Review of a nanobody design against a Simiduia YheU family protein

The binder covers a largely hydrophobic surface on a YheU family protein from Simiduia, formed by the target's N-terminal segment, the helix that follows it, and a pair of strands with an acidic residue near their turn. The binder is a 119-residue nanobody, numbered sequentially along its chain rather than by an antibody scheme.

Target sequence: MIVIPPEQLPPETLQALIEEFVTRDGTDYGEQEVDLATKVTQLREQLRRKQVLIVYDLGAEQANLMTRETYQQQVEQLQAQAPD

Starting design: QVKLEESGGGLVQAGRSLRLSCAASEHLFSRYLMGWFRQAPGKERESVAVILGGDGQTSYADSVKGRFTISRDNAKKTLYLQMNSLKPEDTAVYYCAAIDFAKLRPSSWGQGTQVTVSS

Predicted structure:
Amino acid sequence: MIVIPPEQLPPETLQALIEEFVTRDGTDYGEQEVDLATKVTQLREQLRRKQVLIVYDLGAEQANLMTRETYQQQVEQLQAQAPD
Amino acid sequence: QVKLEESGGGLVQAGRSLRLSCAASEHLFSRYLMGWFRQAPGKERESVAVILGGDGQTSYADSVKGRFTISRDNAKKTLYLQMNSLKPEDTAVYYCAAIDFAKLRPSSWGQGTQVTVSS
């Protein structure tokens, strides 16, 4: 897995990833735009602090956001499966 | 639009090495996530290795870890795949591709180069 720094993405792509993640995180309520903007702002701060990462998965051939804790669990799982 | 051209394939004996090259267009090379992919007869195309522009992070498929090395030369705008300890299972058409940051998935492909590994 590769960690992509947010600053390497086009702003439009970063925004779309953030919005997809925020929408997927909850049930599909028709939430107010103010709530979405607040969630987007919070996730951008989490990305800046590296609490959330942008990760490209070679096997899935796509990128996703995940928490640093989830990333660490997946790295540990891959290391446990890899030969020496 | 990124133009990609693979070369370096051929027929080799198991246990030997090959180096594949992928010539890419202009300076977008250094800003993309780039990778090598392969497709064996009757199988789906699979990712082999990827390298991130900027910091040079790499990731490999489990089947090639320790044997294959992806690298790049920004001055020559060329992506490489060093394939050591080749096995018959490595027989495939090898493709170089750019992963467009706008879509974050492979979107520009070369025509491929055949690698055949005899036992």

All structures here are predicted, and the binding outcomes are computed from their interfaces rather than measured. Each mutant is made from and compared with the baseline, the best design up to that point. Edits come in groups, so explanations involving any single edit are inferences. Edited residues always belong to the binder.

1. This mutant has glutamate in place of Ile99, isoleucine in place of Ala102, alanine in place of Leu104 and serine in place of Arg105, all in CDR3. Predicted binding is much weaker, and no reliable complex emerges. In the baseline, Leu104 rests among target Thr13, Leu17 and Ala63, a space alanine probably underfills. Glutamate also brings charge to where Ile99 meets target Tyr56.

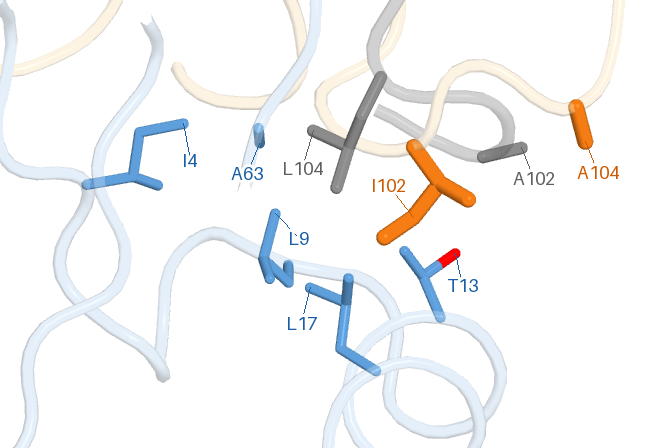
Alanine at 104 and isoleucine at 102 are overlaid on the baseline pose near target Thr13, Leu17 and Ala63, with old side chains gray, new ones orange and target residues blue. Throughout, dashed lines are the polar contacts of just the one model drawn; the text goes by what most predictions agree on, which may be fewer bonds.

2. Glutamate in place of Ile51 and aspartate in place of Gly53 (CDR2), with proline in place of Leu104 and isoleucine in place of Pro106 (CDR3), are predicted to be strongly deleterious. The binder's placement becomes uncertain. The CDR2 positions have little target contact to lose, whereas moving the proline could reshape the stretch that meets target Leu17 and Glu61.

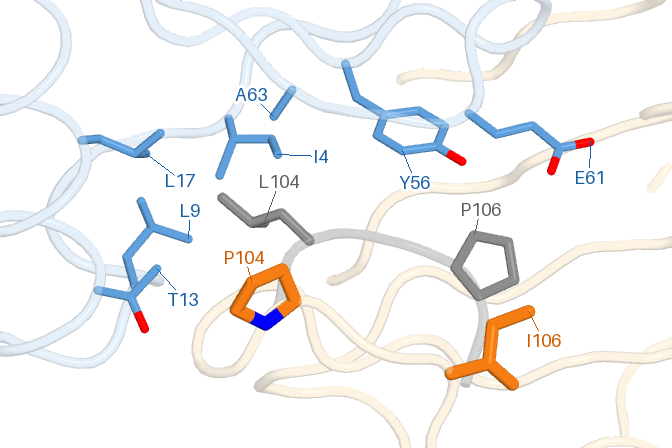
Proline at 104 and isoleucine at 106 are overlaid on the baseline pose near target Leu17, Glu61 and Ala63.

3. With phenylalanine in place of Leu33 (CDR1), tryptophan in place of Gln57 (CDR2), leucine in place of Phe101 and phenylalanine in place of Pro106 (both CDR3), predicted binding is far weaker. No dependable pose remains. Leu33 lies against target Tyr56, and Gln57 hydrogen-bonds to the backbone of target Val3. Large rings may crowd both sites.

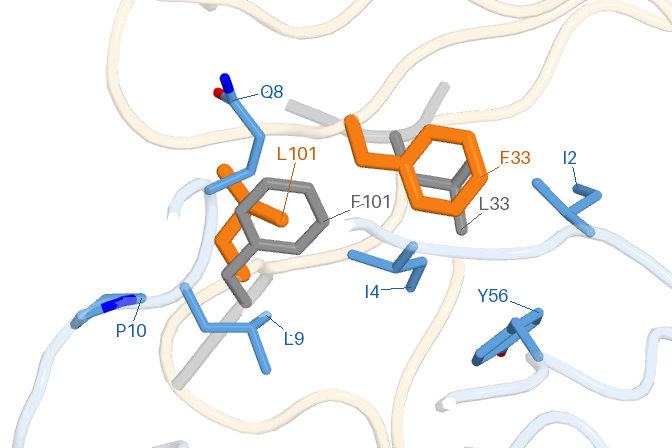
Leucine at 101 and phenylalanine at 33 are shown with target Gln8, Leu9 and Tyr56.

4. Arginine in place of Leu52 and threonine in place of Gly54 (CDR2) accompany tyrosine in place of Ile99 and proline in place of Ala102 (CDR3). The set is predicted to be highly deleterious, leaving the complex unresolved. Arginine puts charge where Leu52 touches the nonpolar target Ile2, and proline may disturb the backbone that hydrogen-bonds to target Thr13.

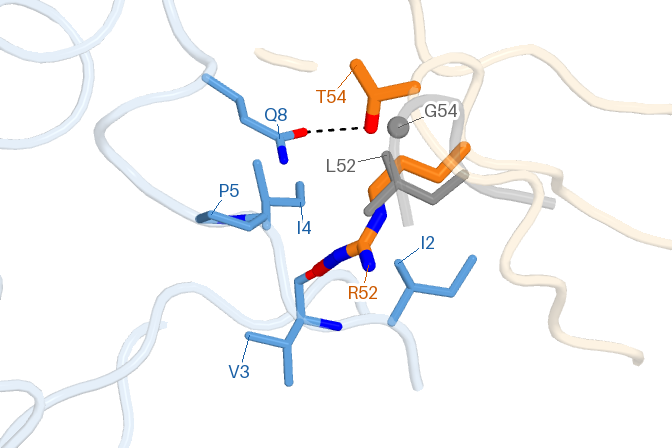
Arginine at 52 and threonine at 54 are shown with target Ile2, Pro5 and Gln8.

5. The edits are isoleucine in place of Leu33 (CDR1) and, in CDR2, proline in place of Ile51, glutamine in place of Gly53 and asparagine in place of Ser59. Predicted binding is much weaker, with no trustworthy arrangement of the chains. Ser59 hydrogen-bonds to the backbone of target Met1, a short link that asparagine may not reproduce. Proline could also distort the start of CDR2.

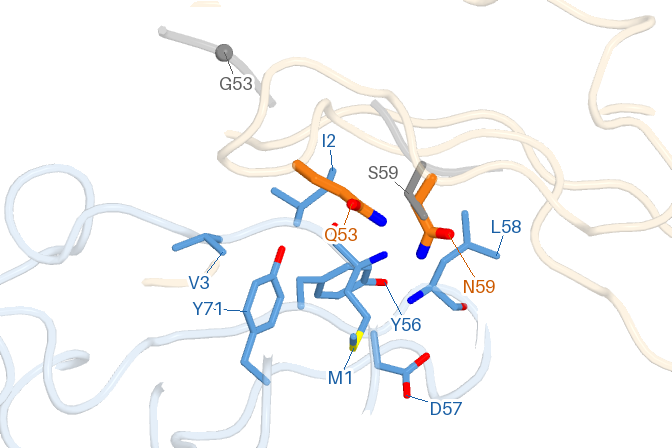
Asparagine at 59 and glutamine at 53 are overlaid on the baseline pose near target Met1, Ile2 and Leu58.

6. Lysine in place of Leu33 (CDR1), alanine in place of Leu52 and leucine in place of Gly53 (CDR2), and isoleucine in place of Phe101 (CDR3) are predicted to be severely deleterious. The binder finds no settled position. Lysine brings charge to the nonpolar contact with target Tyr56, while alanine probably falls short of target Ile2.

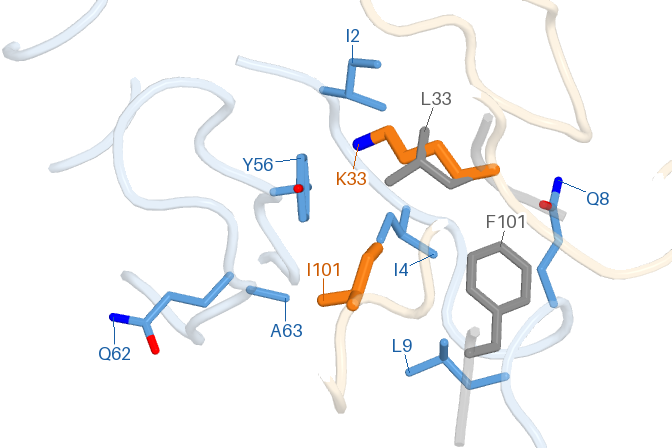
Isoleucine at 101 and lysine at 33 are overlaid on the baseline pose near target Gln8, Leu9 and Tyr56.

7. With leucine in place of Tyr32 (CDR1), valine in place of Gly54 (CDR2), lysine in place of Phe101 and arginine in place of Ala102 (both CDR3), predicted binding is stronger. Gly54 only grazes target Gln8, but valine lies against both Gln8 and Pro5. Position 101 trades target Gln8 and Leu9 for Pro10, and the binder's Leu104 now reaches Leu9. Arg102 keeps the backbone hydrogen bond to target Thr13, while Leu32 makes no consistent contact. The added nonpolar packing may explain the gain, and all four edits enter the baseline.

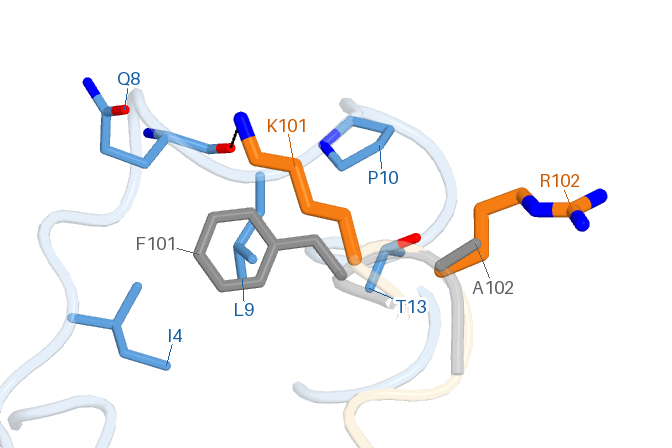
Lysine at 101 and arginine at 102 are shown with target Gln8, Leu9, Pro10 and Thr13.

8. Lysine in place of Arg31 and aspartate in place of Leu33 (CDR1), with glycine in place of Thr58 and asparagine in place of Ser59 (CDR2), make predicted binding far weaker. The docking is unreliable. Leu33 now touches target Ile2 as well as Tyr56, a poor setting for a carboxylate, and the serine bonded to target Met1 is again removed.

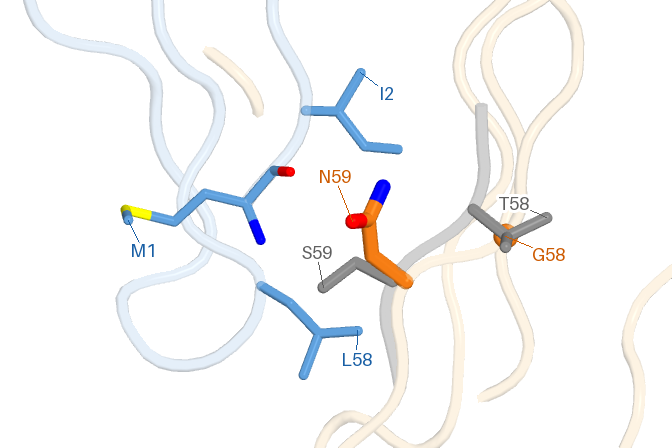
Asparagine at 59 and glycine at 58 are overlaid on the baseline pose near target Met1, Ile2 and Leu58.

9. This mutant takes isoleucine in place of Leu33 (CDR1) and, in CDR3, leucine in place of Ile99, aspartate in place of Lys101 and valine in place of Pro106. It is predicted to be strongly deleterious and yields no credible pose. Positions 33 and 99 both meet target Tyr56, so altered branching may spoil their fit. Aspartate also offers target Pro10 less hydrocarbon than lysine does.

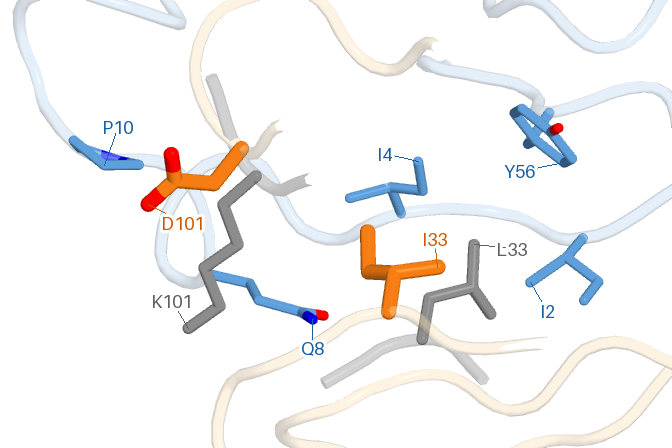
Aspartate at 101 and isoleucine at 33 are shown with target Ile2, Pro10 and Tyr56.

10. Given tyrosine in place of Leu52 and proline in place of Val54 (CDR2), plus valine in place of Ile99 and tyrosine in place of Pro106 (CDR3), predicted binding is much weaker. The interface cannot be modelled with confidence. Tyrosine may be too bulky beside target Ile2 or Glu61, and proline could bend the loop away from target Pro5 and Gln8.

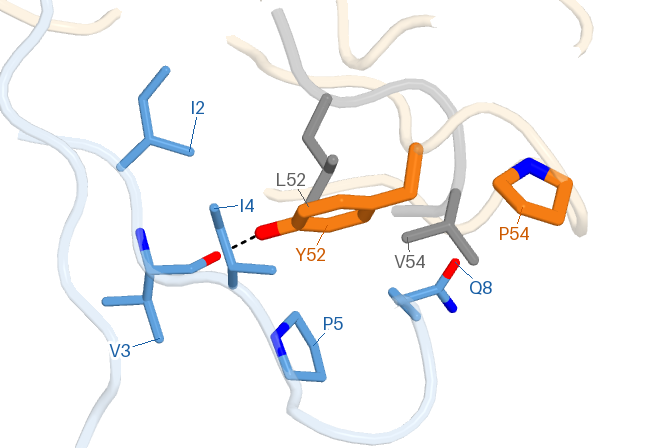
Tyrosine at 52 and proline at 54 are shown with target Ile2, Pro5 and Gln8.

11. Isoleucine in place of Val50 (CDR2) comes with phenylalanine in place of Ile99, glycine in place of Arg102 and isoleucine in place of Leu104 (CDR3). The combination is predicted to be highly deleterious, and the pose is left in doubt. Val50 nestles among target Ile2, Tyr56 and Leu58, and Ile99 also meets Tyr56. Enlarging both may overfill this region.

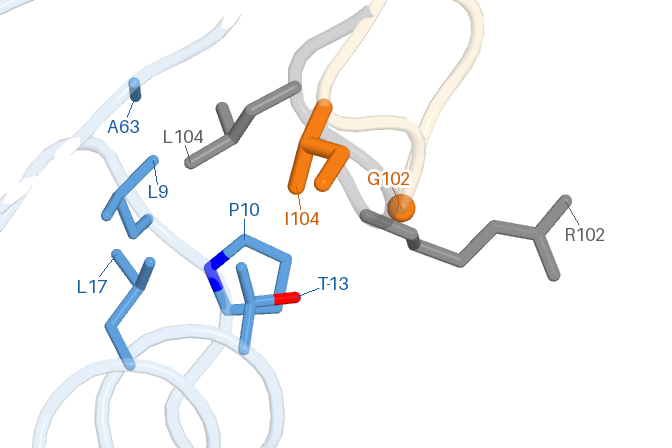
Isoleucine at 104 and glycine at 102 are overlaid on the baseline pose near target Leu9, Thr13 and Leu17.

12. Methionine in place of Leu33 (CDR1), isoleucine in place of Gly53 and glutamate in place of Gln57 (CDR2), and tyrosine in place of Arg105 (CDR3) are predicted to be beneficial. Methionine keeps the contacts with target Ile2 and Tyr56, perhaps because its unbranched chain adapts to them, and the binder's Leu32 gains target Leu9. Ile53 makes no lasting contact, Glu57 holds only target Ile2, and Tyr105 just brushes target Glu61. Hydrogen bonds disappear from position 57 to target Val3, from 105 to target Gln62 and from 102 to target Thr13, so the contacts explain the gain only partly. This mutant becomes the baseline.

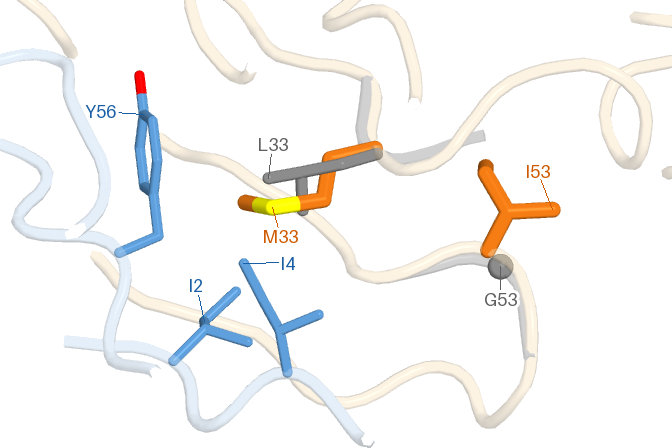
Methionine at 33 and isoleucine at 53 are shown with target Ile2, Ile4 and Tyr56.

13. With isoleucine in place of Val54 and alanine in place of Ser59 (CDR2), and isoleucine in place of Leu104 and valine in place of Pro106 (CDR3), predicted binding is far weaker. Here the pose is clear enough to inspect. Ile54 still touches target Gln8, but Ala59 loses target Met1, hydrogen bond included. Ile104 gives up target Leu17 for Tyr56, and Val106 no longer holds target Glu61. These losses apparently outweigh the return of Arg102's backbone bond to target Thr13.

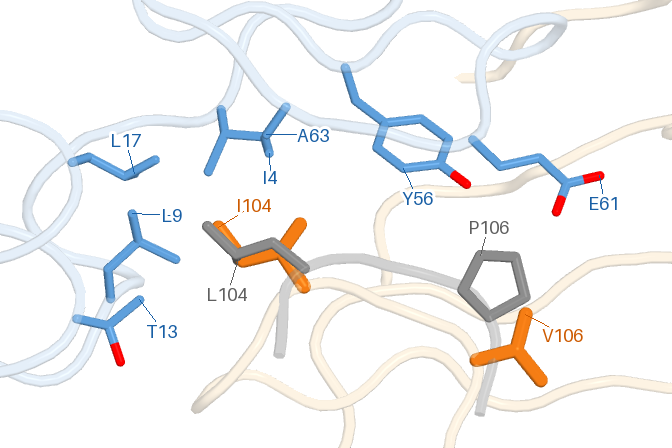
Isoleucine at 104 and valine at 106 are shown with target Leu17, Tyr56 and Glu61.

14. Leucine in place of Met34 (CDR1), aspartate in place of Glu57 (CDR2), isoleucine in place of Lys101 and threonine in place of Lys103 (both CDR3) are predicted to be strongly deleterious. Positions 34 and 103 stay off the interface, and the shorter Asp57 only skims target Ile2 and Val3. Ile101 adds target Leu9 to its Pro10 contact, but the binder's Leu32 and Leu104 both lose Leu9, and Pro106 loses target Glu61. One new hydrophobic contact may therefore come at its neighbors' expense.

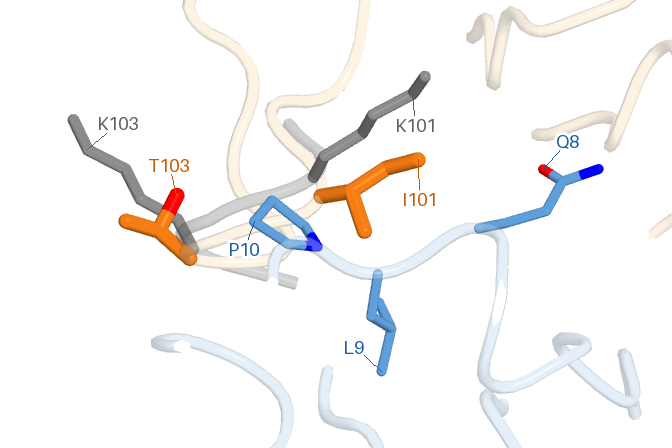
Isoleucine at 101 and threonine at 103 are shown with target Gln8, Leu9 and Pro10.

15. Asparagine in place of Leu32 (CDR1), tryptophan in place of Val50 and valine in place of Ser59 (CDR2), and tyrosine in place of Lys101 (CDR3) leave predicted binding much weaker. No convincing complex forms. Asparagine is a polar substitute for a leucine lying on target Ile4 and Leu9. Tryptophan probably overfills the space beside target Tyr56, and valine lacks the hydroxyl to bond with target Met1.

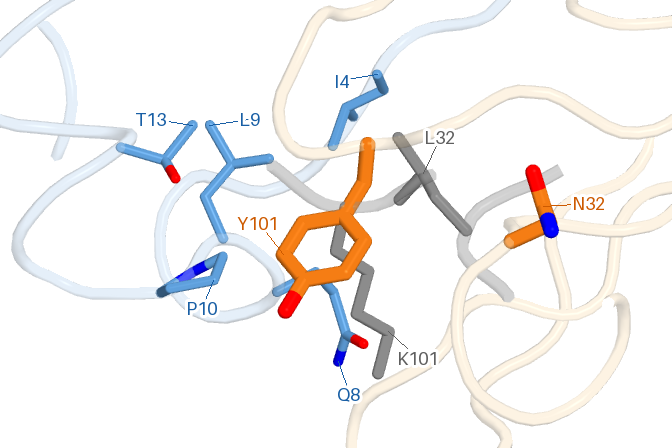
Tyrosine at 101 and asparagine at 32 are shown with target Ile4, Leu9 and Pro10.

16. This mutant combines tyrosine in place of Ile51 and isoleucine in place of Leu52 (CDR2) with methionine in place of Arg102 and isoleucine in place of Leu104 (CDR3). It is predicted to be severely deleterious, with the binder's orientation undetermined. Isoleucine branches closer to the backbone than leucine, which may hinder the fit against target Ile2 at position 52 and target Leu17 at 104.

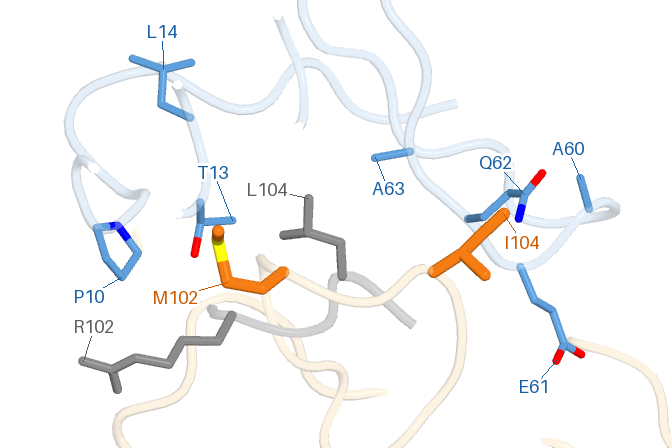
Isoleucine at 104 and methionine at 102 are overlaid on the baseline pose near target Pro10, Thr13 and Ala63.

17. With tryptophan in place of Leu52 (CDR2) and, in CDR3, leucine in place of Ile99, isoleucine in place of Leu104 and leucine in place of Tyr105, predicted binding is far weaker. The model gives no firm placement. Tyr105 has little contact to lose, so crowding at target Ile2 or altered branching against target Tyr56 and Leu17 seems the likelier cause.

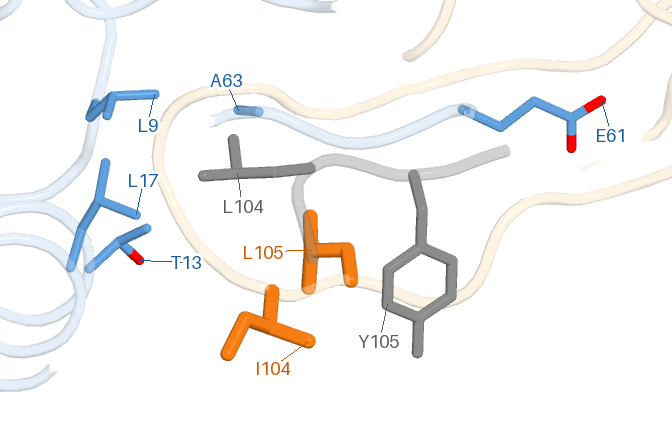
Isoleucine at 104 and leucine at 105 are overlaid on the baseline pose near target Leu17, Glu61 and Ala63.

18. Tryptophan in place of Glu57 and glutamate in place of Ser59 (CDR2), with lysine in place of Arg102 and valine in place of Pro106 (CDR3), are predicted to be highly deleterious. The complex is poorly defined. Both CDR2 edits add bulk beside target Ile2, and glutamate cannot donate serine's hydrogen bond to the target Met1 backbone.

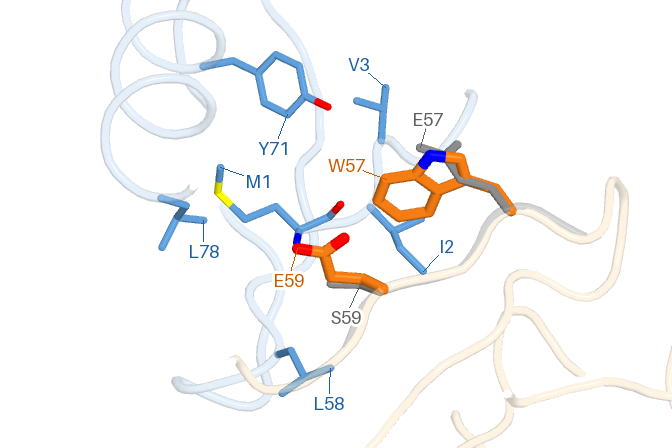
Tryptophan at 57 and glutamate at 59 are overlaid on the baseline pose near target Met1, Ile2 and Val3.

19. The edits are glutamate in place of Leu52 and histidine in place of Val54 (CDR2), and isoleucine in place of Leu104 and leucine in place of Pro106 (CDR3). Predicted binding is much weaker, without a reliable pose. Glutamate puts charge against target Ile2, while the CDR3 edits may loosen the hold on target Leu17 and Glu61, as similar edits appear to do in mutant 13.

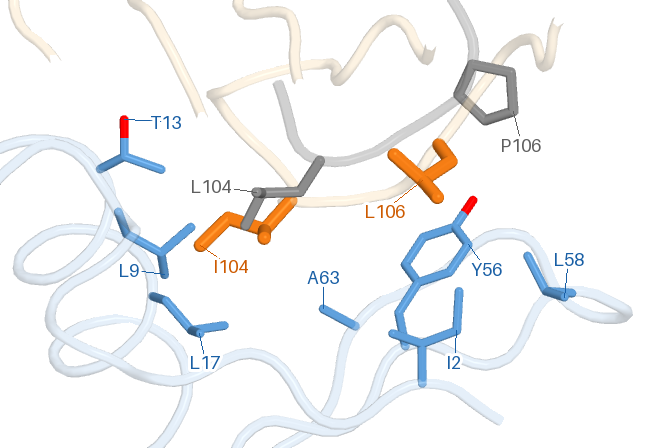
Isoleucine at 104 and leucine at 106 are overlaid on the baseline pose near target Leu9, Leu17 and Ala63.

The best design is mutant 12, which also carries the edits of mutant 7. Its predicted binding is far stronger than that of the starting design, although confidence in the modelled interface is only moderate.

Final design: QVKLEESGGGLVQAGRSLRLSCAASEHLFSRLMMGWFRQAPGKERESVAVILIVDGETSYADSVKGRFTISRDNAKKTLYLQMNSLKPEDTAVYYCAAIDKRKLYPSSWGQGTQVTVSS

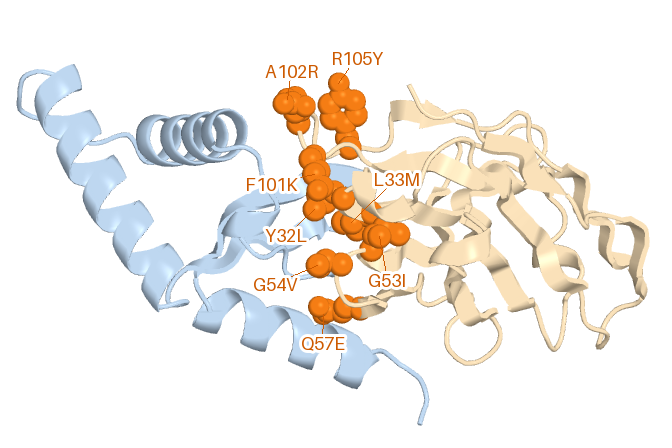
The final complex is shown with the target pale blue, the binder pale orange and side chains that differ from the start as orange spheres.

The predictions favor closely fitted nonpolar side chains over the target's Ile2, Tyr56 and Leu58, supplied by methionine or leucine at binder position 33, together with Val50, Leu52 and Ile99. Leu104 covers target Leu9, Thr13, Leu17 and Ala63, and Leu32 adds contact with target Ile4 and Leu9. At the edge, Val54 meets target Gln8, while the long side chains of Lys101 and Arg102 lie against target Pro10.

The favored polar anchors are a small hydroxyl at Ser59 for the target Met1 backbone and a cluster around target Glu61. There the binder's Pro106 and Phe37 provide packing, Arg45 forms a salt bridge, and Ser47 hydrogen-bonds to both Glu61 and the target Leu58 backbone. These three framework residues are never varied, so their importance is inferred from structure alone.

The predictions argue against charge or large rings at 33, 52 and 99, extra bulk at 50, and replacing Ser59, Leu104 or Pro106, even with something as similar as isoleucine at 104. Because no edit is tested alone, these are patterns across groups. They favor preserving the shape of the central contacts and seeking gains around the rim.